# Side-chain changes in a nanobody against a bacterial VOC family protein

The target was a bacterial protein of the VOC family, possibly a single domain of it.

Target sequence: ATDSGTFHDFTFTPGVSMIVSCRDQEEIDRYWAGLSAVPEAERCGWCVDRWGVSWQVVPYNIAELMADAATRDKILHMGKIDLTKL

The binder was a nanobody (VHH) of 124 residues, numbered here sequentially along the chain rather than by an antibody scheme.

Starting design: QVQLVESGGGLVQTGDSLRLSCAASGRLSSIFLMGWFRQAPGKERELVAAIDWNNPNPYYADFAKGRFTISRDNAKNMLYLRMSSLKPEDTAVYYCAALVIDREGGKYTAEWYWGQGTQVTVSS

Co-folded model of the target and the binder:
């Protein structure tokens, strides 16, 4: 089994995971407030809405941010991504 | 574990196009993002382009915008980089990369996995 990770269901259903690519922190905060409904599901820019749909609320340059080891580690310890803490 | 094998590099002329391919295998369900990085002699490895594994939302470094296109074929587990209007400064080893996010003991970890690299040389 792939039991080193709990990634199966949201990554297992990639076609139903919705993505919001955000310009700045204001957009991140706005979409997160409107979407995130399950606190225990909040992680690394992922959240789950009131209907059980998985979302990624990420800045447009998330790949660039995650390329840097220190930044990646900070983001990994976040629920909602907070660019001001990077 | 994720394994990545690049192909498609080579020697081309200024102005040419080239398509790089990356075959991904292993625990693909844990991949958060895939991308291409490059490293020219004497320079640090730099991001070229990336795409969300779950949804096509590509990111491009400034030098790549308008010239390079990242894409994927999820049925074949392939990632591509089409490079057009190539310039000598694009000469580098190009690496396929996958950002894998795993959860162990209630904590999340994130690590990039890298292919072996494929050389692209653009002559004047």
């Amino acid at each position: 089994a792939t039991d080193s990770g709990t990634f199966h269901d949201f990554t297992f259903t990639p076609g139903v995971s919705m993505i919001v690519s955000c310009r700045d922190q204001e957009e991140i905060d706005r979409y997160w407030a409107g979407l995130s409904a399950v606190p225990e599901a909040e992680r690394c820019g992922w959240c789950v809405d009131r209907w059980g749909v998985s979302w990624q609320v990420v800045p447009y340059n998330i790949a660039e941010l995650m390329a840097d080891a220190a930044t990646r580690d900070k983001i990994l310890h976040m629920g909602k991504i907070d660019l001001t803490k990077l | 574990q994720v394994q990545l094998v690049e192909s498609g590099g080579g020697l081309v002329q200024t102005g040419d196009s080239l398509r790089l391919s990356c075959a991904a295998s292993g625990r693909l369900s844990s991949i958060f993002l895939m991308g291409w990085f490059r490293q020219a002699p004497g320079k640090e490895r730099e991001l070229v382009a990336a795409i969300d594994w779950n949804n096509p939302n590509p990111y491009y470094a400034d030098f790549a915008k308008g010239r390079f296109t990242i894409s994927r074929d999820n049925a074949k587990n392939m990632l591509y980089l089409r490079m057009s209007s190539l310039k000598p400064e694009d000469t580098a080893v190009y690496y396929c990369a996958a950002l894998v996010i795993d959860r162990e003991g209630g904590k999340y970890t994130a690590e990039w996995y890298w292919g072996q690299g494929t050389q692209v040389t653009v002559s004047s």

The site combined target strand residues Ile19, Trp46 and Gln56, loop residues Arg43, Tyr60 and Asn61, and helical residues Ala63, Glu64, Met66, Ala67, Arg72 and Leu76. The nanobody met this surface with all three CDR loops and with framework residues Phe37 and Leu47.

All structures and outcomes here are computed predictions, untested by experiment. Each design was made from the running best and compared with it.

## Y108M

With Y108M in CDR3, the design ranked better than the start. Tyrosine had rested against target Arg43 and Leu76. Methionine kept both and also reached Cys44 and Trp46, as the nanobody shifted its pose. A slim, flexible, nonpolar chain may fit among these residues more easily than a rigid ring. This design became the running best.

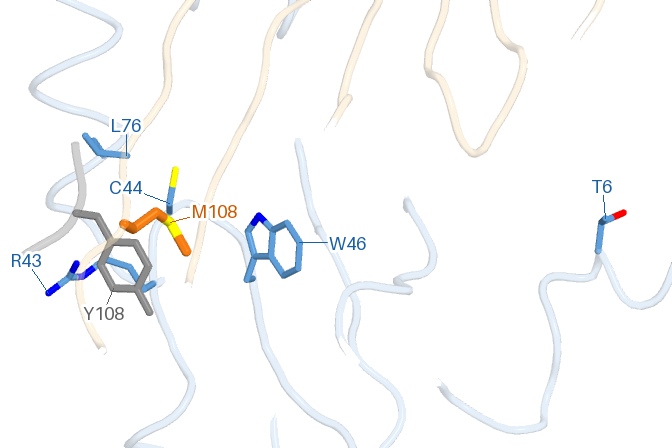
Y108M with target Arg43, Cys44, Trp46 and Leu76, showing the old side chain in gray, the new one in orange and target residues in blue. Only one of the repeated predictions is pictured each time, with dashes for its possible hydrogen bonds; the text follows the consensus of the predictions, so the two can differ.

## A50Q

A50Q in CDR2 was predicted to impair binding severely. Alanine had only grazed target Ala63, and the glutamine variant could not be placed on the target with confidence. There may be too little room here for a long polar side chain. Alanine stayed.

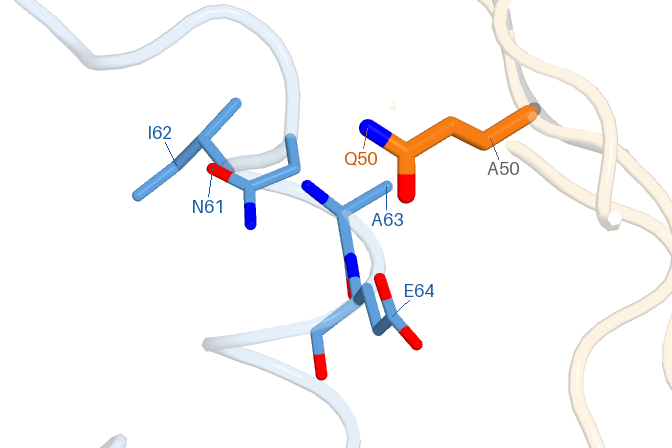
A50Q laid onto the earlier design's pose, with target Asn61, Ile62, Ala63 and Glu64.

## W112F

Computed binding fell sharply with W112F. This CDR3 tryptophan had lain against target Met66 and Ala67 and formed a hydrogen bond to the Met66 backbone. Phenylalanine has a smaller ring and no side-chain donor, which may be why no reliable pose emerged. The change was dropped.

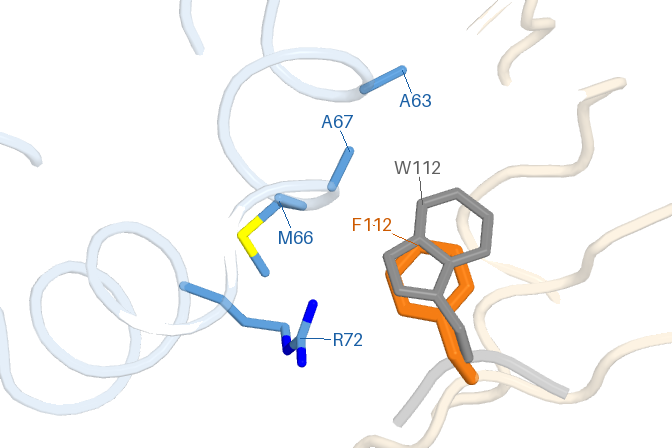
W112F laid onto the earlier design's pose, with target Ala63, Met66, Ala67 and Arg72.

## T109V

T109V, also in CDR3, ranked far worse. Threonine had made only glancing contact with target Leu76, yet replacing its hydroxyl with a methyl left the binding mode uncertain. The contacts did not explain so large an effect, and threonine was kept.

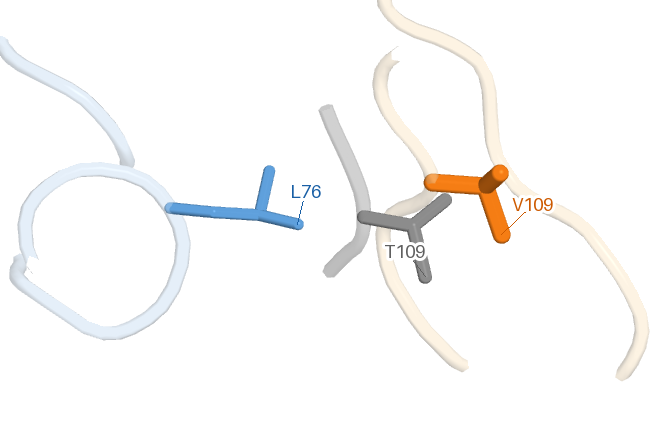
T109V with target Leu76.

## R103E

Reversing a CDR3 charge with R103E was predicted to improve binding. Arginine had merely brushed target Ala41, whereas glutamate formed a salt bridge with target Arg43. The change probably replaced a poorly suited positive charge near that arginine with a complementary one. The running best now carried Y108M/R103E.

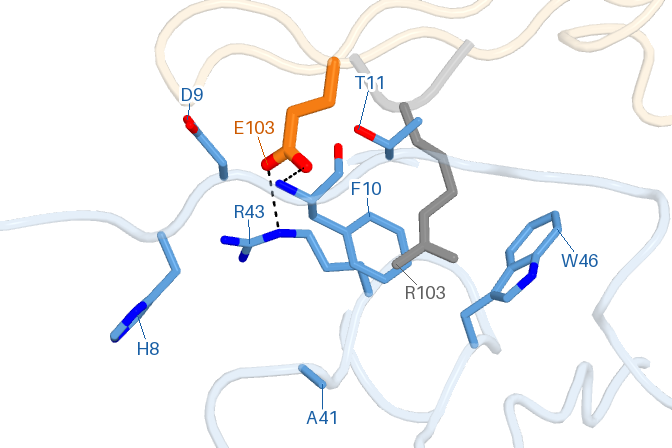
R103E with target residues including Ala41, Arg43 and Trp46.

## A50Q again

Tried on the updated running best, A50Q ranked far worse. This time there was a pose to inspect: glutamine pressed against target Ala63 and hydrogen-bonded to its backbone. However, the nanobody shifted, and its Tyr59 lost a hydrogen bond to target Glu64. The larger side chain apparently gained a local contact at the expense of the surrounding fit, so it was again rejected.

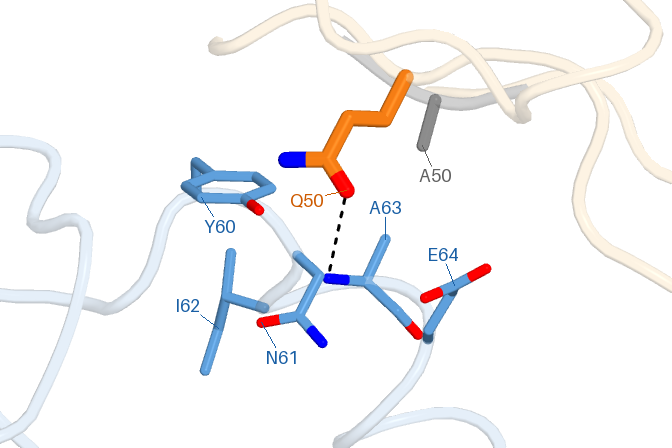
A50Q with the target stretch from Tyr60 to Glu64.

## N55W

N55W in CDR2 left computed binding about the same. Asparagine had sat against target Ile19. Tryptophan kept that contact, extended to Met18 and hydrogen-bonded to the backbone of Ser17. The added contacts brought no clear benefit, and the change was not carried forward.

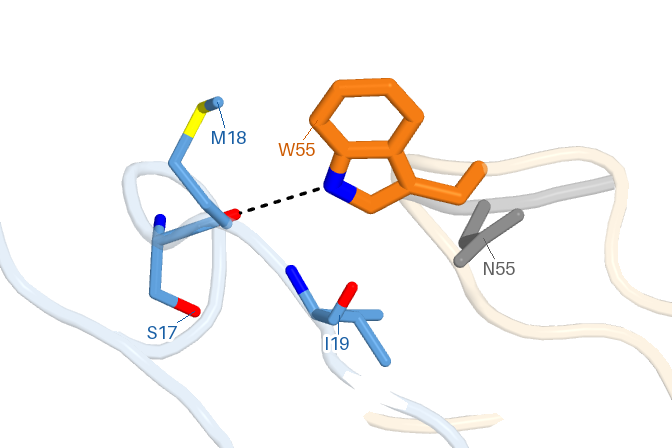
N55W with target Ser17, Met18 and Ile19.

## D102R

The design with D102R ranked about level with the running best. Neither aspartate nor arginine at this CDR3 position made a persistent contact with the target. That probably explains why a charge reversal mattered so little here, right beside Glu103 and its salt bridge. Aspartate remained.

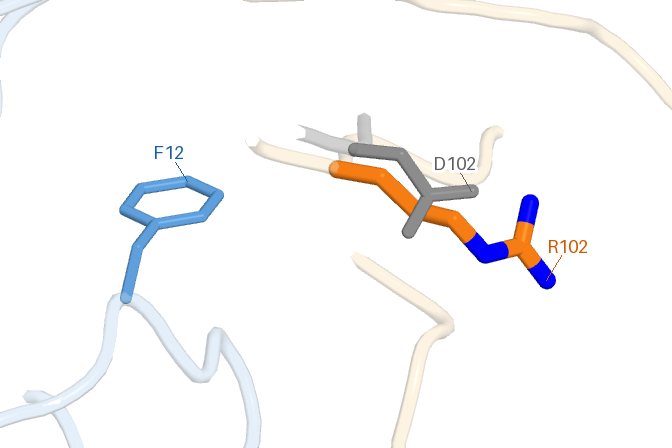
D102R with target Phe12.

## L33V

Shortening a CDR1 side chain with L33V sent computed binding far down. Leucine had nestled against target Ile62 and Ala63, and no dependable pose was found with valine. Although equally nonpolar in character, valine may be too short to reach this end of the helix. Leucine was retained.

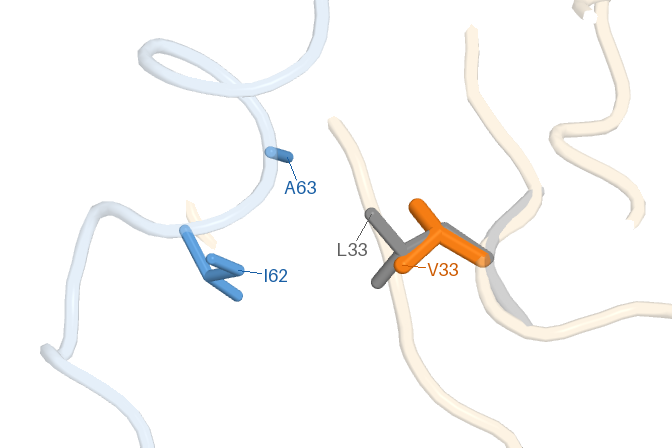
L33V laid onto the earlier design's pose, with target Ile62 and Ala63.

## W112Y

W112Y was predicted to impair binding greatly. In the running best, tryptophan covered target Met66, Ala67 and Arg72 and held its hydrogen bond to the Met66 backbone. Tyrosine, like phenylalanine before it, gave no trustworthy pose, even though it can donate a hydrogen bond. The site seemed to need the breadth of the indole ring, the placement of its NH, or both. Tryptophan stayed.

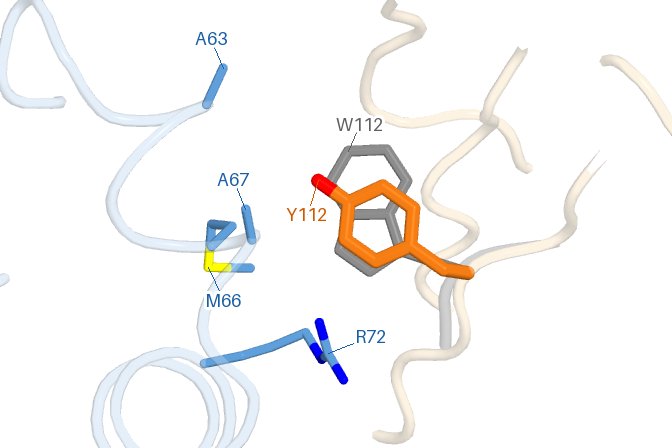
W112Y with target Ala63, Met66, Ala67 and Arg72.

## L99T

With L99T in CDR3, the design ranked far worse. Leucine had made a hydrophobic contact with target Met66, while the threonine variant had no well-defined placement. A shorter, more polar, beta-branched residue is probably a poor partner for that methionine. The change was discarded.

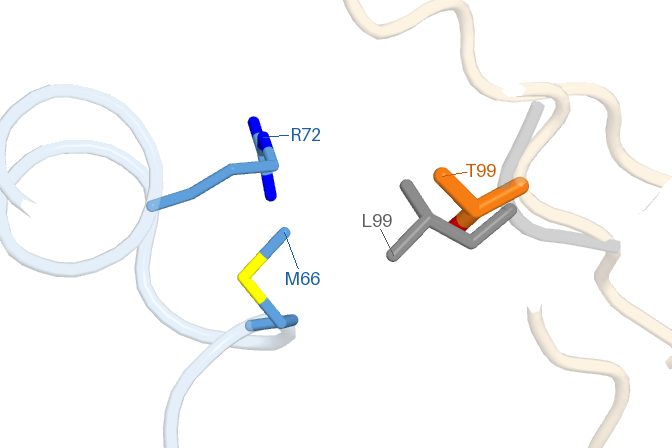
L99T laid onto the earlier design's pose, with target Met66 and Arg72.

## Y59R

Computed binding dropped steeply with Y59R in CDR2. Tyrosine had lain along target Tyr60, Asn61 and Glu64, with a hydrogen bond to Glu64. Arginine could in principle pair with that glutamate, but the complex could not be modelled with confidence. Charge was apparently no substitute for a ring that holds a donor in position, and tyrosine was kept.

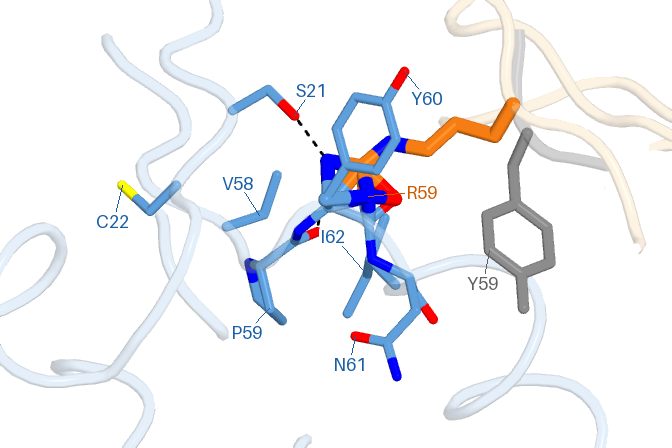
Y59R with target residues including Val58, Tyr60, Asn61 and Ile62.

## L99I

L99I ranked far worse as well. Isoleucine matches leucine in size and hydrophobicity, yet the contact with target Met66 gave way to an uncertain pose. Polarity alone therefore could not account for the results at this position. Both threonine and isoleucine branch at the beta carbon, which suggested that leucine's shape mattered. Leucine remained.

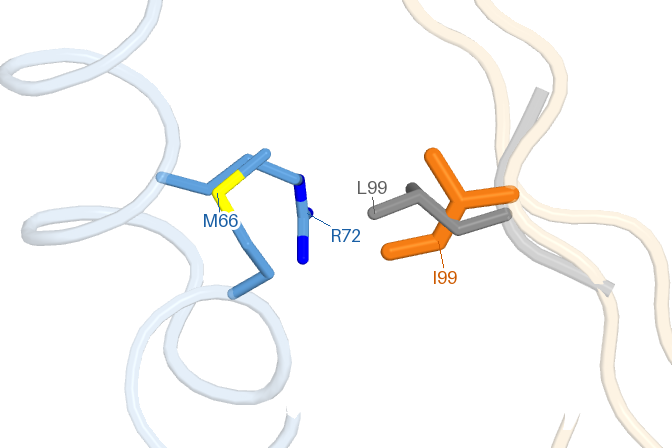
L99I laid onto the earlier design's pose, with target Met66 and Arg72.

## Y59F

Removing a hydroxyl with Y59F was predicted to impair binding heavily. Phenylalanine still lay against target Tyr60, Asn61 and Glu64, but the hydrogen bond to Glu64 was gone. With the ring contacts preserved, this was the clearest evidence that the bond itself mattered. The same bond had been lost in the second A50Q design. The running best was unchanged.

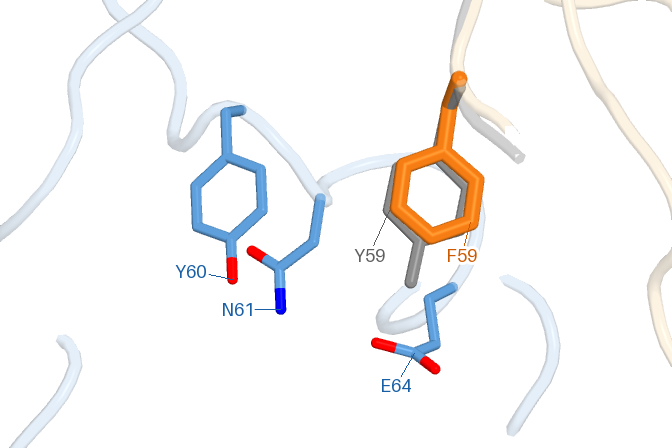
Y59F with target Tyr60, Asn61 and Glu64.

## T109Q

The T109Q design ranked worse, though by less than T109V had. Glutamine, like threonine, only skimmed target Leu76, so the contacts again offered no explanation. Both replacements removed the threonine hydroxyl, which might help support the shape of CDR3. Threonine stayed.

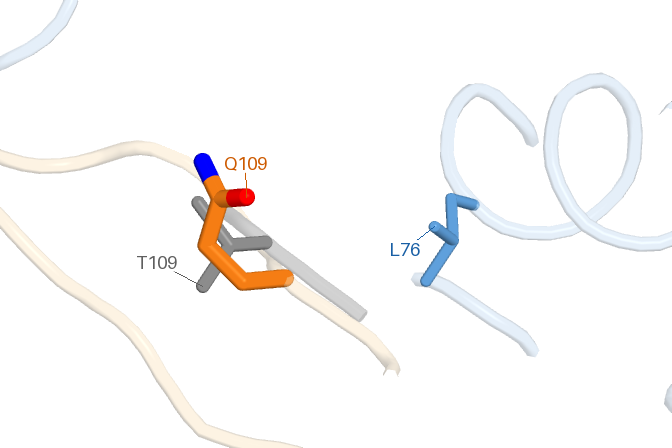
T109Q with target Leu76.

## M108W

Computed binding went down with M108W. Tryptophan touched target Arg43 and Leu76, as methionine did in the running best, but binder Glu103 lost its salt bridge to Arg43. The bulky ring may have disturbed that pairing. Methionine was retained, having now outranked both tyrosine and tryptophan.

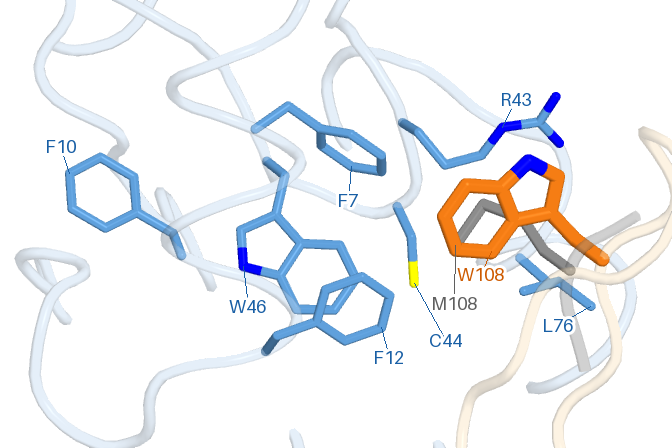
M108W with target residues including Arg43, Cys44, Trp46 and Leu76.

## G106L

G106L in CDR3 made no clear difference to predicted binding. Glycine had no lasting contact with the target, and leucine gained none. The loop appeared to tolerate a side chain here without putting it to use, and the change was not adopted.

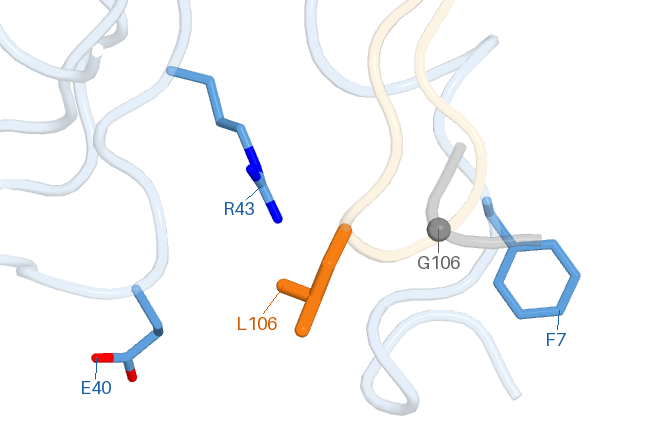
G106L with target Phe7, Glu40 and Arg43.

## I31H

With I31H in CDR1, the design ranked far worse. Isoleucine had been in only marginal contact with target Pro14, but the histidine variant lacked a credible pose. So light a contact did not explain the loss, although an effect on the neighboring binder residues Phe32 and Leu33 was possible. Isoleucine was kept.

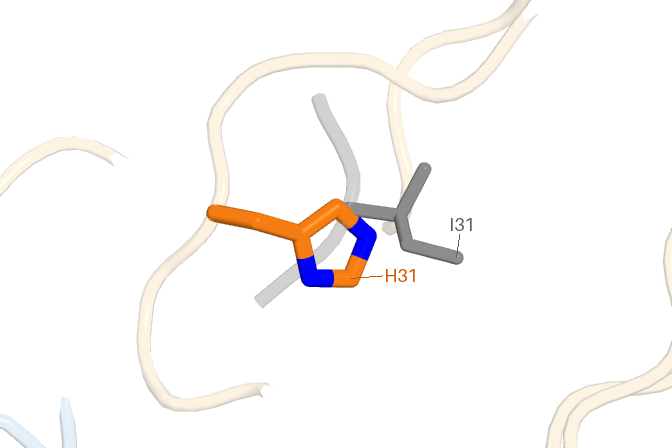
I31H, with no target residue close enough to be drawn.

## D52F

D52F in CDR2 raised computed binding. Aspartate had placed a charged group against the nonpolar target Ile19. Phenylalanine kept that contact and extended it to Val58 and Ile62, with a shift in pose. An aromatic ring probably suited this hydrophobic patch better than a carboxylate, which is costly to shield from water. This design became the running best.

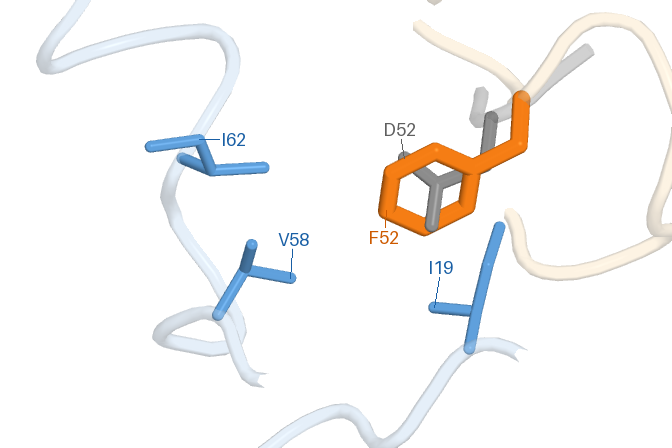
D52F with target Ile19, Val58 and Ile62.

## The final design

The best design overall carried D52F/R103E/Y108M. It ranked far better than the start, although its predicted interface was only moderately confident.

Final design: QVQLVESGGGLVQTGDSLRLSCAASGRLSSIFLMGWFRQAPGKERELVAAIFWNNPNPYYADFAKGRFTISRDNAKNMLYLRMSSLKPEDTAVYYCAALVIDEEGGKMTAEWYWGQGTQVTVSS

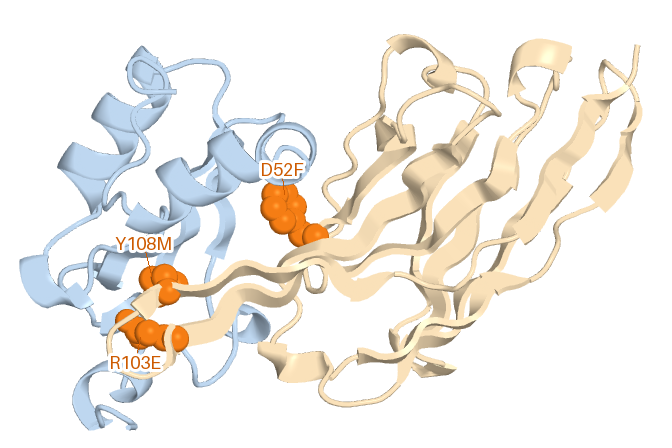
The whole final complex, with the target in pale blue, the binder in pale orange and the side chains that differ from the start as orange spheres.

## What this target wants from a binder

Along the target's helical stretch from Ile62 to Ala67, the predictions favored keeping the existing side chains. Binder Tyr59 supplied a ring and a hydroxyl for target Glu64, and Trp112 covered Met66 and Ala67 while bonding to the Met66 backbone. Leucine was preferred at binder position 33, against Ala63, and at 99, against Met66. Binder Phe32, Phe37, Leu47, Ile101 and Ala110 also contributed nonpolar contacts, but were never varied.

The predicted gains came from matching the chemistry of the neighboring surfaces. The target's Ile19, Val58 and Ile62 patch favored a hydrophobic ring at binder position 52. Target Arg43 favored an acidic partner at 103, together with a flexible methionine at 108 that lay against Arg43 and Cys44 in the final design.

The predictions argued against glutamine in place of the binder's small Ala50, large aromatics at 108, beta-branched residues at 33 or 99, and even conservative replacements of Tyr59 or Trp112. They also favored leaving Ile31 and Thr109 alone, despite their slight contacts. Binder positions 55, 102 and 106 tolerated the changes tried but offered no clear gain.